# Designing a minibinder against a Microbacterium DUF3806 protein

This site poses a problem of mixed chemistry: a binder has to cover exposed aromatic and aliphatic side chains while accommodating the charges around them. The target is a DUF3806 domain-containing protein from Microbacterium, possibly a single domain of it, and the binder has 91 residues.

Target sequence: MDARREWVWASVSADAPLDRSDNRTALSVIAALVAEVRPDETWKLQSLGIVFGDVLARVTGAEWVQVDDELGSDPALRFGGPDDLAFPMTMISKRMEAGEDVDVLELFRDVATALGEAQAQ

Starting binder: SKKIPEEEKRKLFNKVIKVIYQLALFDPPSPEAEKIYLEELGELLKEAIKYLEEKDLKKIHEKIKSYPSYHEEALKNPDLKKFLEEVEKNY

All structures and outcomes here are inferred from structure prediction, with nothing measured.

The binder meets the target through its first helix and the following loop, where its Leu25 lies against the target's Asp110 and Val111. Each design is built on the best so far, called the reference. Replacements are always in the binder, and the residues they contact are the target's.

## 1. Tyr21 to Leu, Asp27 to Val

Tyr21, in the first helix, rests on Ala114 and hydrogen-bonds to Glu117. Asp27, in the loop, lies against Met91 and forms a salt bridge with Arg95. The predicted effect on binding is unfavorable, so the reference stays.

Leu21 keeps Ala114, while Val27 contacts Thr90, Met91 and Lys94. The binder's Pro29 also reaches Asp74, and its Glu34 pairs with Lys94. These gains apparently cannot make up for the lost bonds to Glu117 and Arg95.

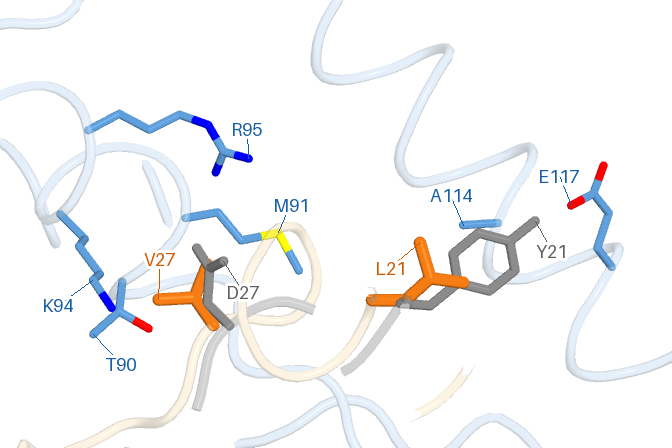
Tyr21 to Leu and Asp27 to Val near Ala114, Glu117, Met91 and Arg95, with old side chains gray, new ones orange and target residues blue. In every panel, a dashed line is a polar contact in that particular model; some don't hold up in repeat predictions, and the text doesn't count them.

## 2. Lys18 to Phe, Ser69 to Lys

Lys18, in the first helix, forms a salt bridge with Asp84, and Ser69, in the fourth, grazes Glu100. Following these replacements, predicted binding is sharply reduced.

No reliable complex emerges. Removing the charge opposite Asp84 is a plausible cause, though Lys69 may contribute.

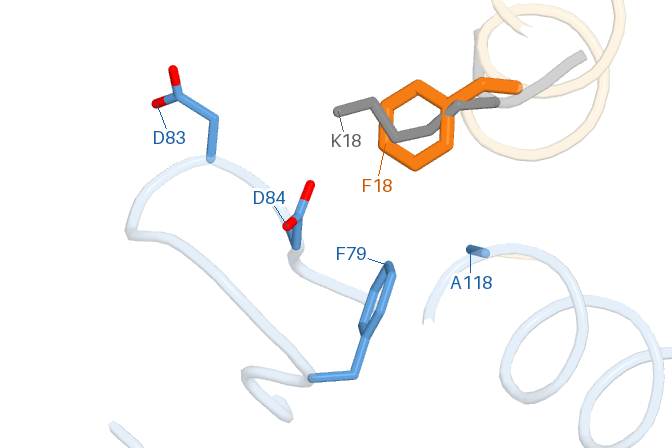
Lys18 to Phe near Phe79, Asp84 and Ala118.

## 3. Lys18 to Tyr, Pro29 to Tyr

Lys18, the partner of Asp84, is replaced along with Pro29, which sits on Phe87 from the loop. The computed verdict on binding is strongly unfavorable.

The binder finds no convincing placement. Neither aromatic ring tried at position 18 can form the salt bridge, but a bulky Tyr29 could also be responsible.

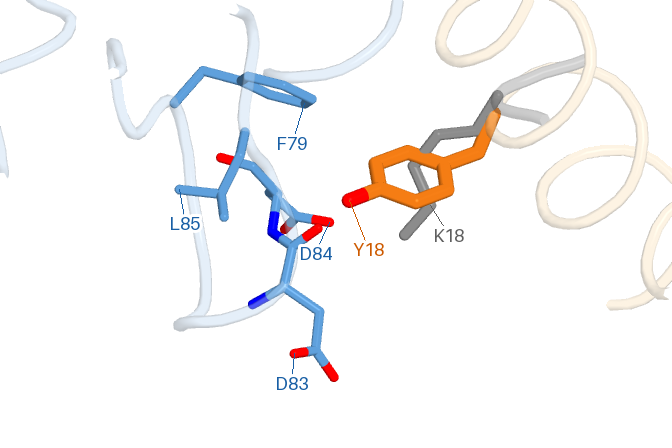
Lys18 to Tyr, laid onto the reference pose, near Phe79, Asp83 and Asp84.

## 4. Asp27 to Phe, Pro28 to Tyr

Asp27 contacts Met91 and Arg95, and the backbone of Pro28 hydrogen-bonds to Lys94. According to the prediction, the pair makes the binder much worse at holding the target.

Its position becomes uncertain. Adjacent large rings may be more than this loop can accommodate against the target's helix.

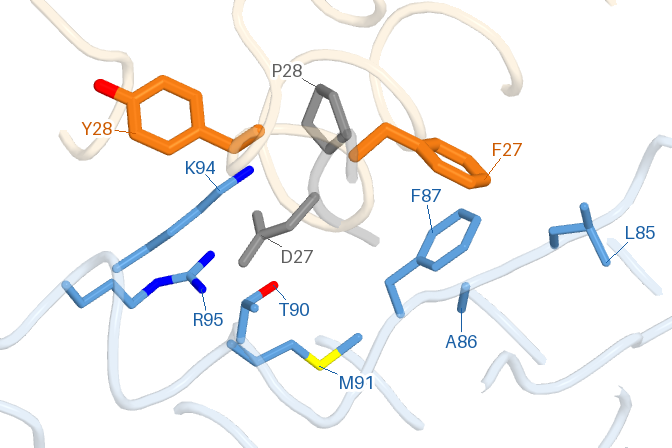
Asp27 to Phe and Pro28 to Tyr, laid onto the reference pose, near Phe87, Met91, Lys94 and Arg95.

## 5. Pro29 to Asp, Ser69 to Ala

Pro29 covers Phe87, while Ser69 only brushes Glu100. If we introduce these replacements, we expect far looser binding.

There is no dependable pose to inspect. A carboxylate is a poor partner for an aromatic face, which suggests Asp29 as the cause without clearing Ala69.

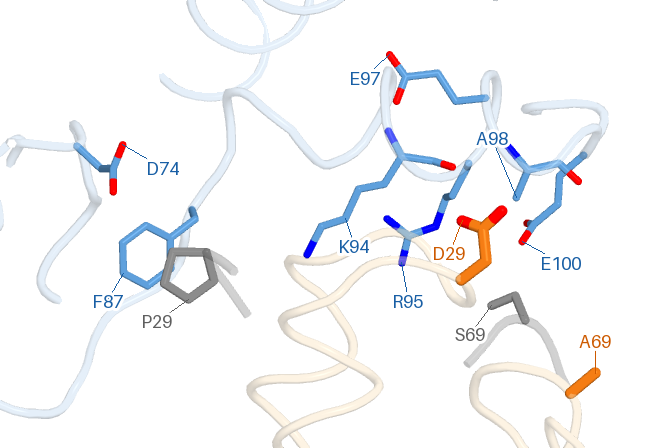
Pro29 to Asp and Ser69 to Ala, laid onto the reference pose, near Asp74, Phe87 and Glu100.

## 6. Asp27 to Gly, Pro29 to Ala

Both loop residues shrink: Asp27, which contacts Met91 and Arg95, and Pro29, which meets Phe87. Once this is done, the modelled interaction is roughly preserved, and the reference stays.

Ala29 still rests on Phe87, Gly27 skims Phe87 and Lys94, and the binder's Gln22 gains a hydrogen bond to the Leu85 backbone. The Arg95 salt bridge thus looks dispensable here, and a small nonpolar residue seems sufficient at position 29.

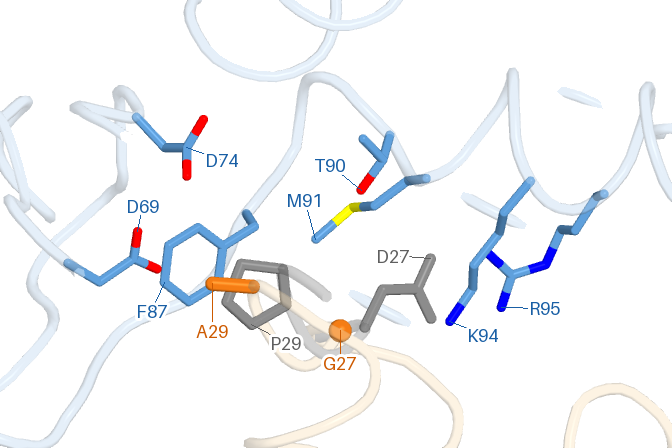
Asp27 to Gly and Pro29 to Ala near Phe87, Met91, Lys94 and Arg95.

## 7. Tyr21 to Val, Phe26 to Trp

Tyr21 contacts Ala114 and Glu117. Phe26, in the loop, nestles among Phe79, Ala86, Val111, Ala114 and Leu115, and makes a main-chain hydrogen bond with Phe87. The predicted effect on binding is severely unfavorable.

No trustworthy arrangement results. Tryptophan may overfill the hydrophobic pocket, and valine, like leucine, cannot hydrogen-bond to Glu117.

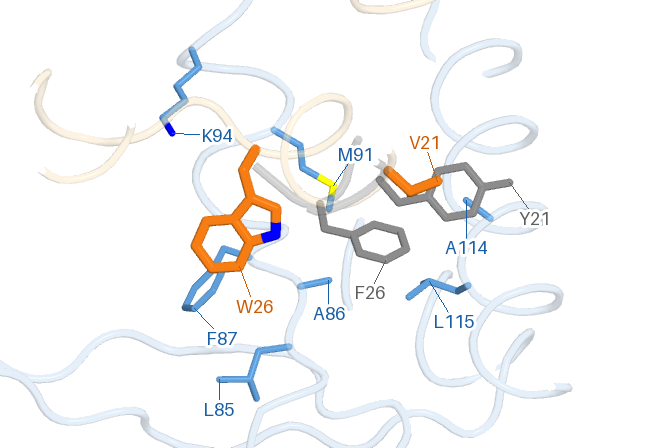
Tyr21 to Val and Phe26 to Trp, laid onto the reference pose, near Ala86, Phe87, Ala114 and Leu115.

## 8. Pro29 to Lys, Ser69 to Thr

Pro29 lies on Phe87, and Ser69 sits at the fringe by Glu100. After these replacements, computed binding falls steeply.

The docking is unresolved. Tyrosine, aspartate and lysine at position 29 all accompany large losses whereas alanine does not, suggesting a need for compact, nonpolar character. However, every Ser69 replacement also accompanies a large loss.

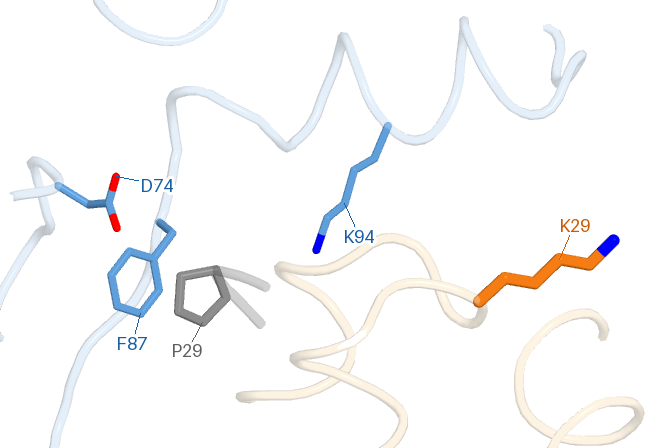
Pro29 to Lys, laid onto the reference pose, near Asp74, Phe87 and Lys94.

## 9. Gln22 to Met, Tyr37 to Lys

Gln22, in the first helix, grazes Asp83, and Tyr37, in the second, has no consistent contact. The prediction for binding is favorable, and this design becomes the reference.

Met22 lightly touches Asp83, Asp84 and Leu85, while Lys37 makes no lasting contact. Methionine may fit better along this target loop, or the added positive charge may suit an acidic target. The two cannot be separated.

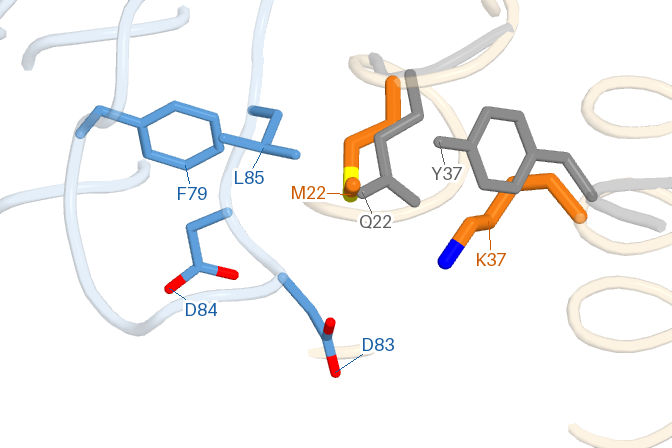
Gln22 to Met and Tyr37 to Lys, with the target's Phe79, Asp83, Asp84 and Leu85.

## 10. Met22 to Arg, Pro28 to Leu

Met22 skims Asp83, Asp84 and Leu85, and Pro28 now only brushes Lys94. The model has the binder holding the target far less well, so the reference stays.

Arg22 lightly touches Asp83, Leu85 and Phe87 without forming a salt bridge, and Leu28 grazes Phe87. The binder's Asp27 pairs with Lys94, but its Asn14 loses a backbone hydrogen bond to Gln121. The binder may be seated differently.

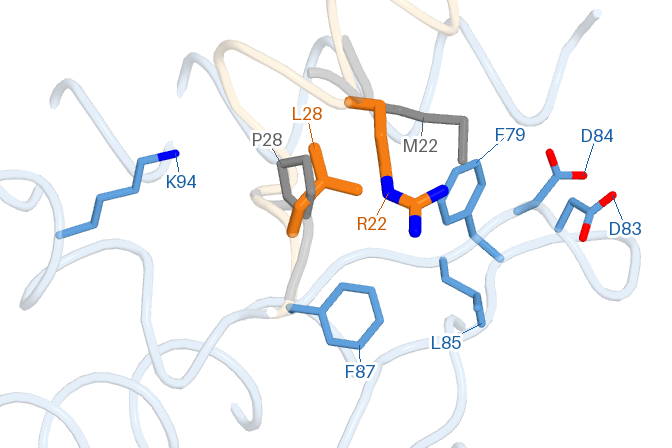
Met22 to Arg and Pro28 to Leu near Asp83, Leu85, Phe87 and Lys94.

## 11. Pro28 to Val, His61 to Leu

Pro28 is in light contact with Lys94, and His61, in the third helix, has no regular partner. With these replacements we expect essentially steady binding, and neither is kept.

Val28 grazes Phe87, and Leu61 makes no stable contact. The binder's Asp27 trades its Arg95 salt bridge for a hydrogen bond to Thr90, and its Ser69 loses a hydrogen bond to Glu100. The loop appears able to absorb a compact valine.

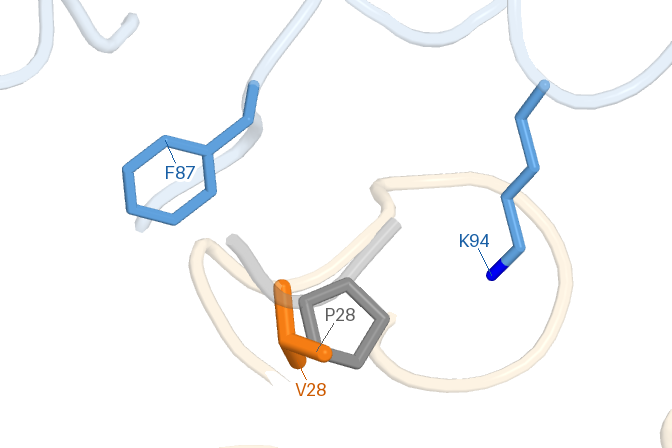
Pro28 to Val near Phe87 and Lys94.

## 12. Phe26 to Tyr, Glu34 to Asn

Phe26 fills the hydrophobic pocket, and Glu34, in the second helix, just reaches Lys94. Once both are replaced, the predicted interaction is badly undermined.

The model cannot place the binder with confidence. Burying a hydroxyl among nonpolar side chains is costly, and, taken with the tryptophan design, this suggests a pocket closely matched to phenylalanine. Neither design changes position 26 alone, however.

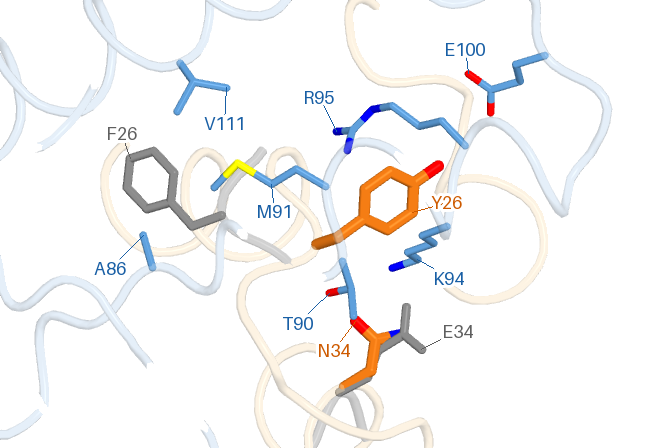
Phe26 to Tyr and Glu34 to Asn, laid onto the reference pose, near Ala86, Lys94 and Val111.

## 13. Glu34 to Lys, Tyr70 to Leu

Glu34 brushes Lys94, while Tyr70, in the fourth helix, has no consistent contact. The computed effect on binding is favorable, making this the new reference.

Neither new side chain engages the target steadily. The binder's Lys18 now lies against Asp84 and its Asp27 against Lys94, while its Ser69 lets go of Glu100. The benefit is probably indirect, through overall charge or helix packing.

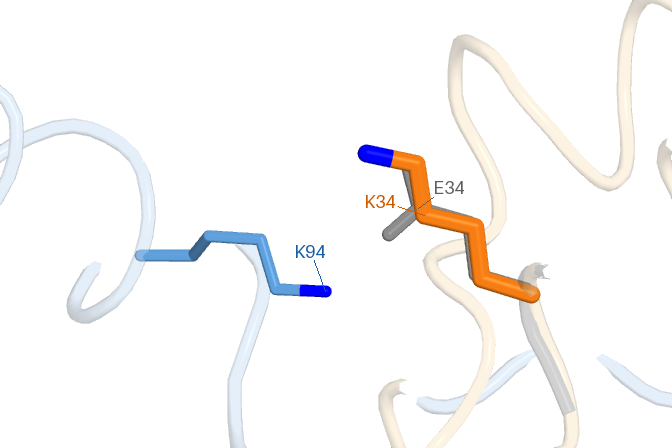
Glu34 to Lys near Lys94.

## 14. Arg10 to Lys, Ile36 to Glu

Neither Arg10, in the first helix, nor Ile36, in the second, has a steady target partner. Following their replacement, predicted binding is reduced, and the reference stays.

The new residues have no steady partners either, so contacts do not explain the loss. Glu36 might disturb the binder's own packing or add unhelpful negative charge.

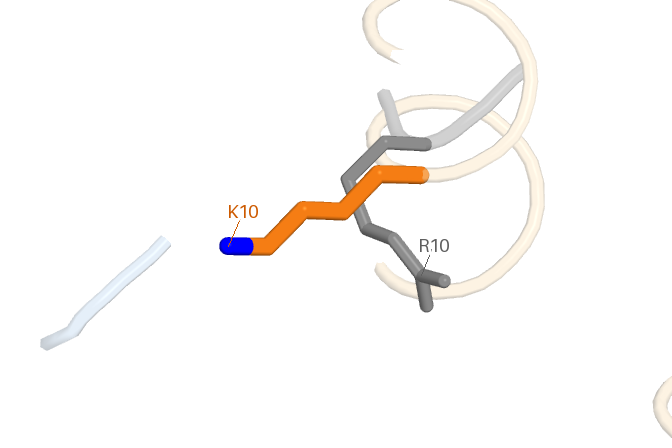
Arg10 to Lys, with no target residue close enough to draw.

## 15. Pro28 to Val, His61 to Leu

This pair returns on the newer reference, where the Pro28 backbone hydrogen-bonds to Lys94 and His61 has no regular partner. The predicted effect on binding is about neutral, so the reference stays.

Val28 again grazes Phe87, Leu61 finds no partner, and the binder's Asp27 loses Met91. The Lys94 hydrogen bond seems expendable.

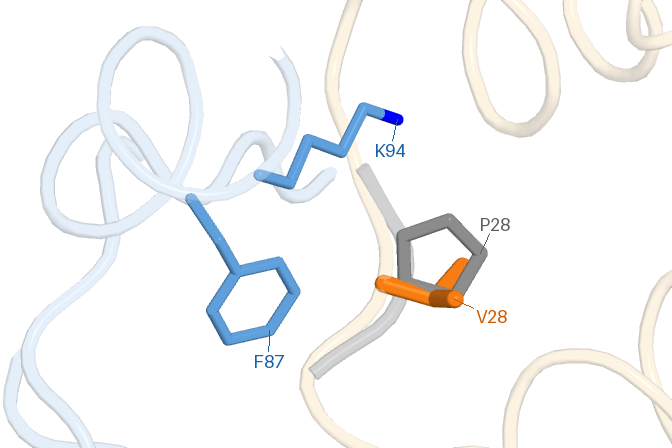
Pro28 to Val beside Phe87 and Lys94.

## 16. Asn14 to Thr, Ala24 to Ser

In the first helix, Asn14 lies against Gln121 and makes a backbone hydrogen bond to it, while the Ala24 backbone bonds to Arg95. The prediction leaves the binder much worse at holding the target.

Thr14 keeps the packing but loses the hydrogen bond, and Ser24 retains its bond. So small a change hardly explains the drop, although serine, a poorer helix former than alanine, may loosen the end of the helix.

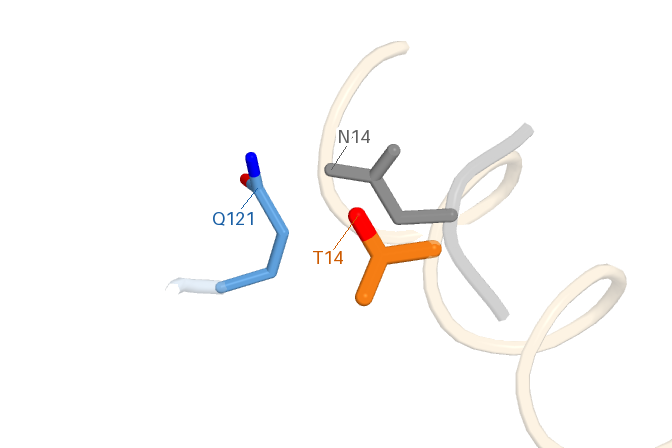
Asn14 to Thr near Gln121.

## What this target wants

The best design overall is design 13, carrying Gln22 to Met, Glu34 to Lys, Tyr37 to Lys and Tyr70 to Leu. Its interface is confidently modelled, and it is predicted to bind far better than the starting binder.

Final binder: SKKIPEEEKRKLFNKVIKVIYMLALFDPPSPEAKKIKLEELGELLKEAIKYLEEKDLKKIHEKIKSYPSLHEEALKNPDLKKFLEEVEKNY

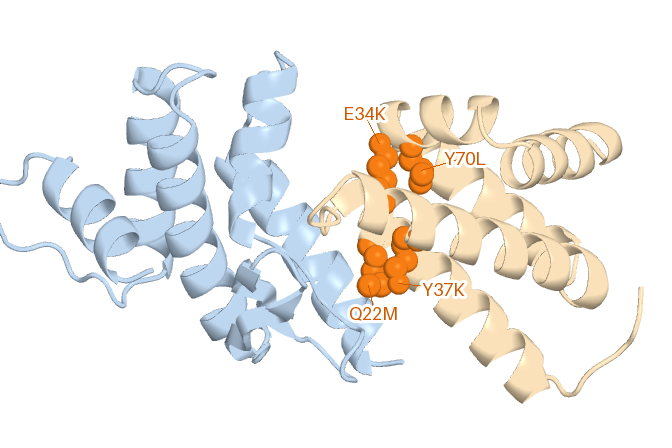
The final complex, with the target pale blue, the binder pale orange and the side chains that differ from the start as orange spheres.

Because replacements came in pairs, preferences at single positions remain inferences. The predictions favor phenylalanine at binder position 26 in the hydrophobic pocket, with Leu25 beside it on the target's Asp110 and Val111. Along the first helix, they favor Lys18 pairing with the target's Asp84 and packing against Phe79 and Ala118, and Tyr21 spanning the target's Ala114 and Glu117. The binder's Asn14, Ala24 and Ser69 are best retained.

In the binder's loop, the predictions favor compact residues: aspartate or glycine at 27, proline or valine at 28, and proline or alanine at 29, over the target's Phe87. They disfavor larger or more polar rings at 26, bulk at 27 to 29, charge at 29, aromatics at 18 and aliphatic residues at 21. The predicted gains come from the periphery, where Met22, Lys34, Lys37 and Leu70 leave the central contacts intact.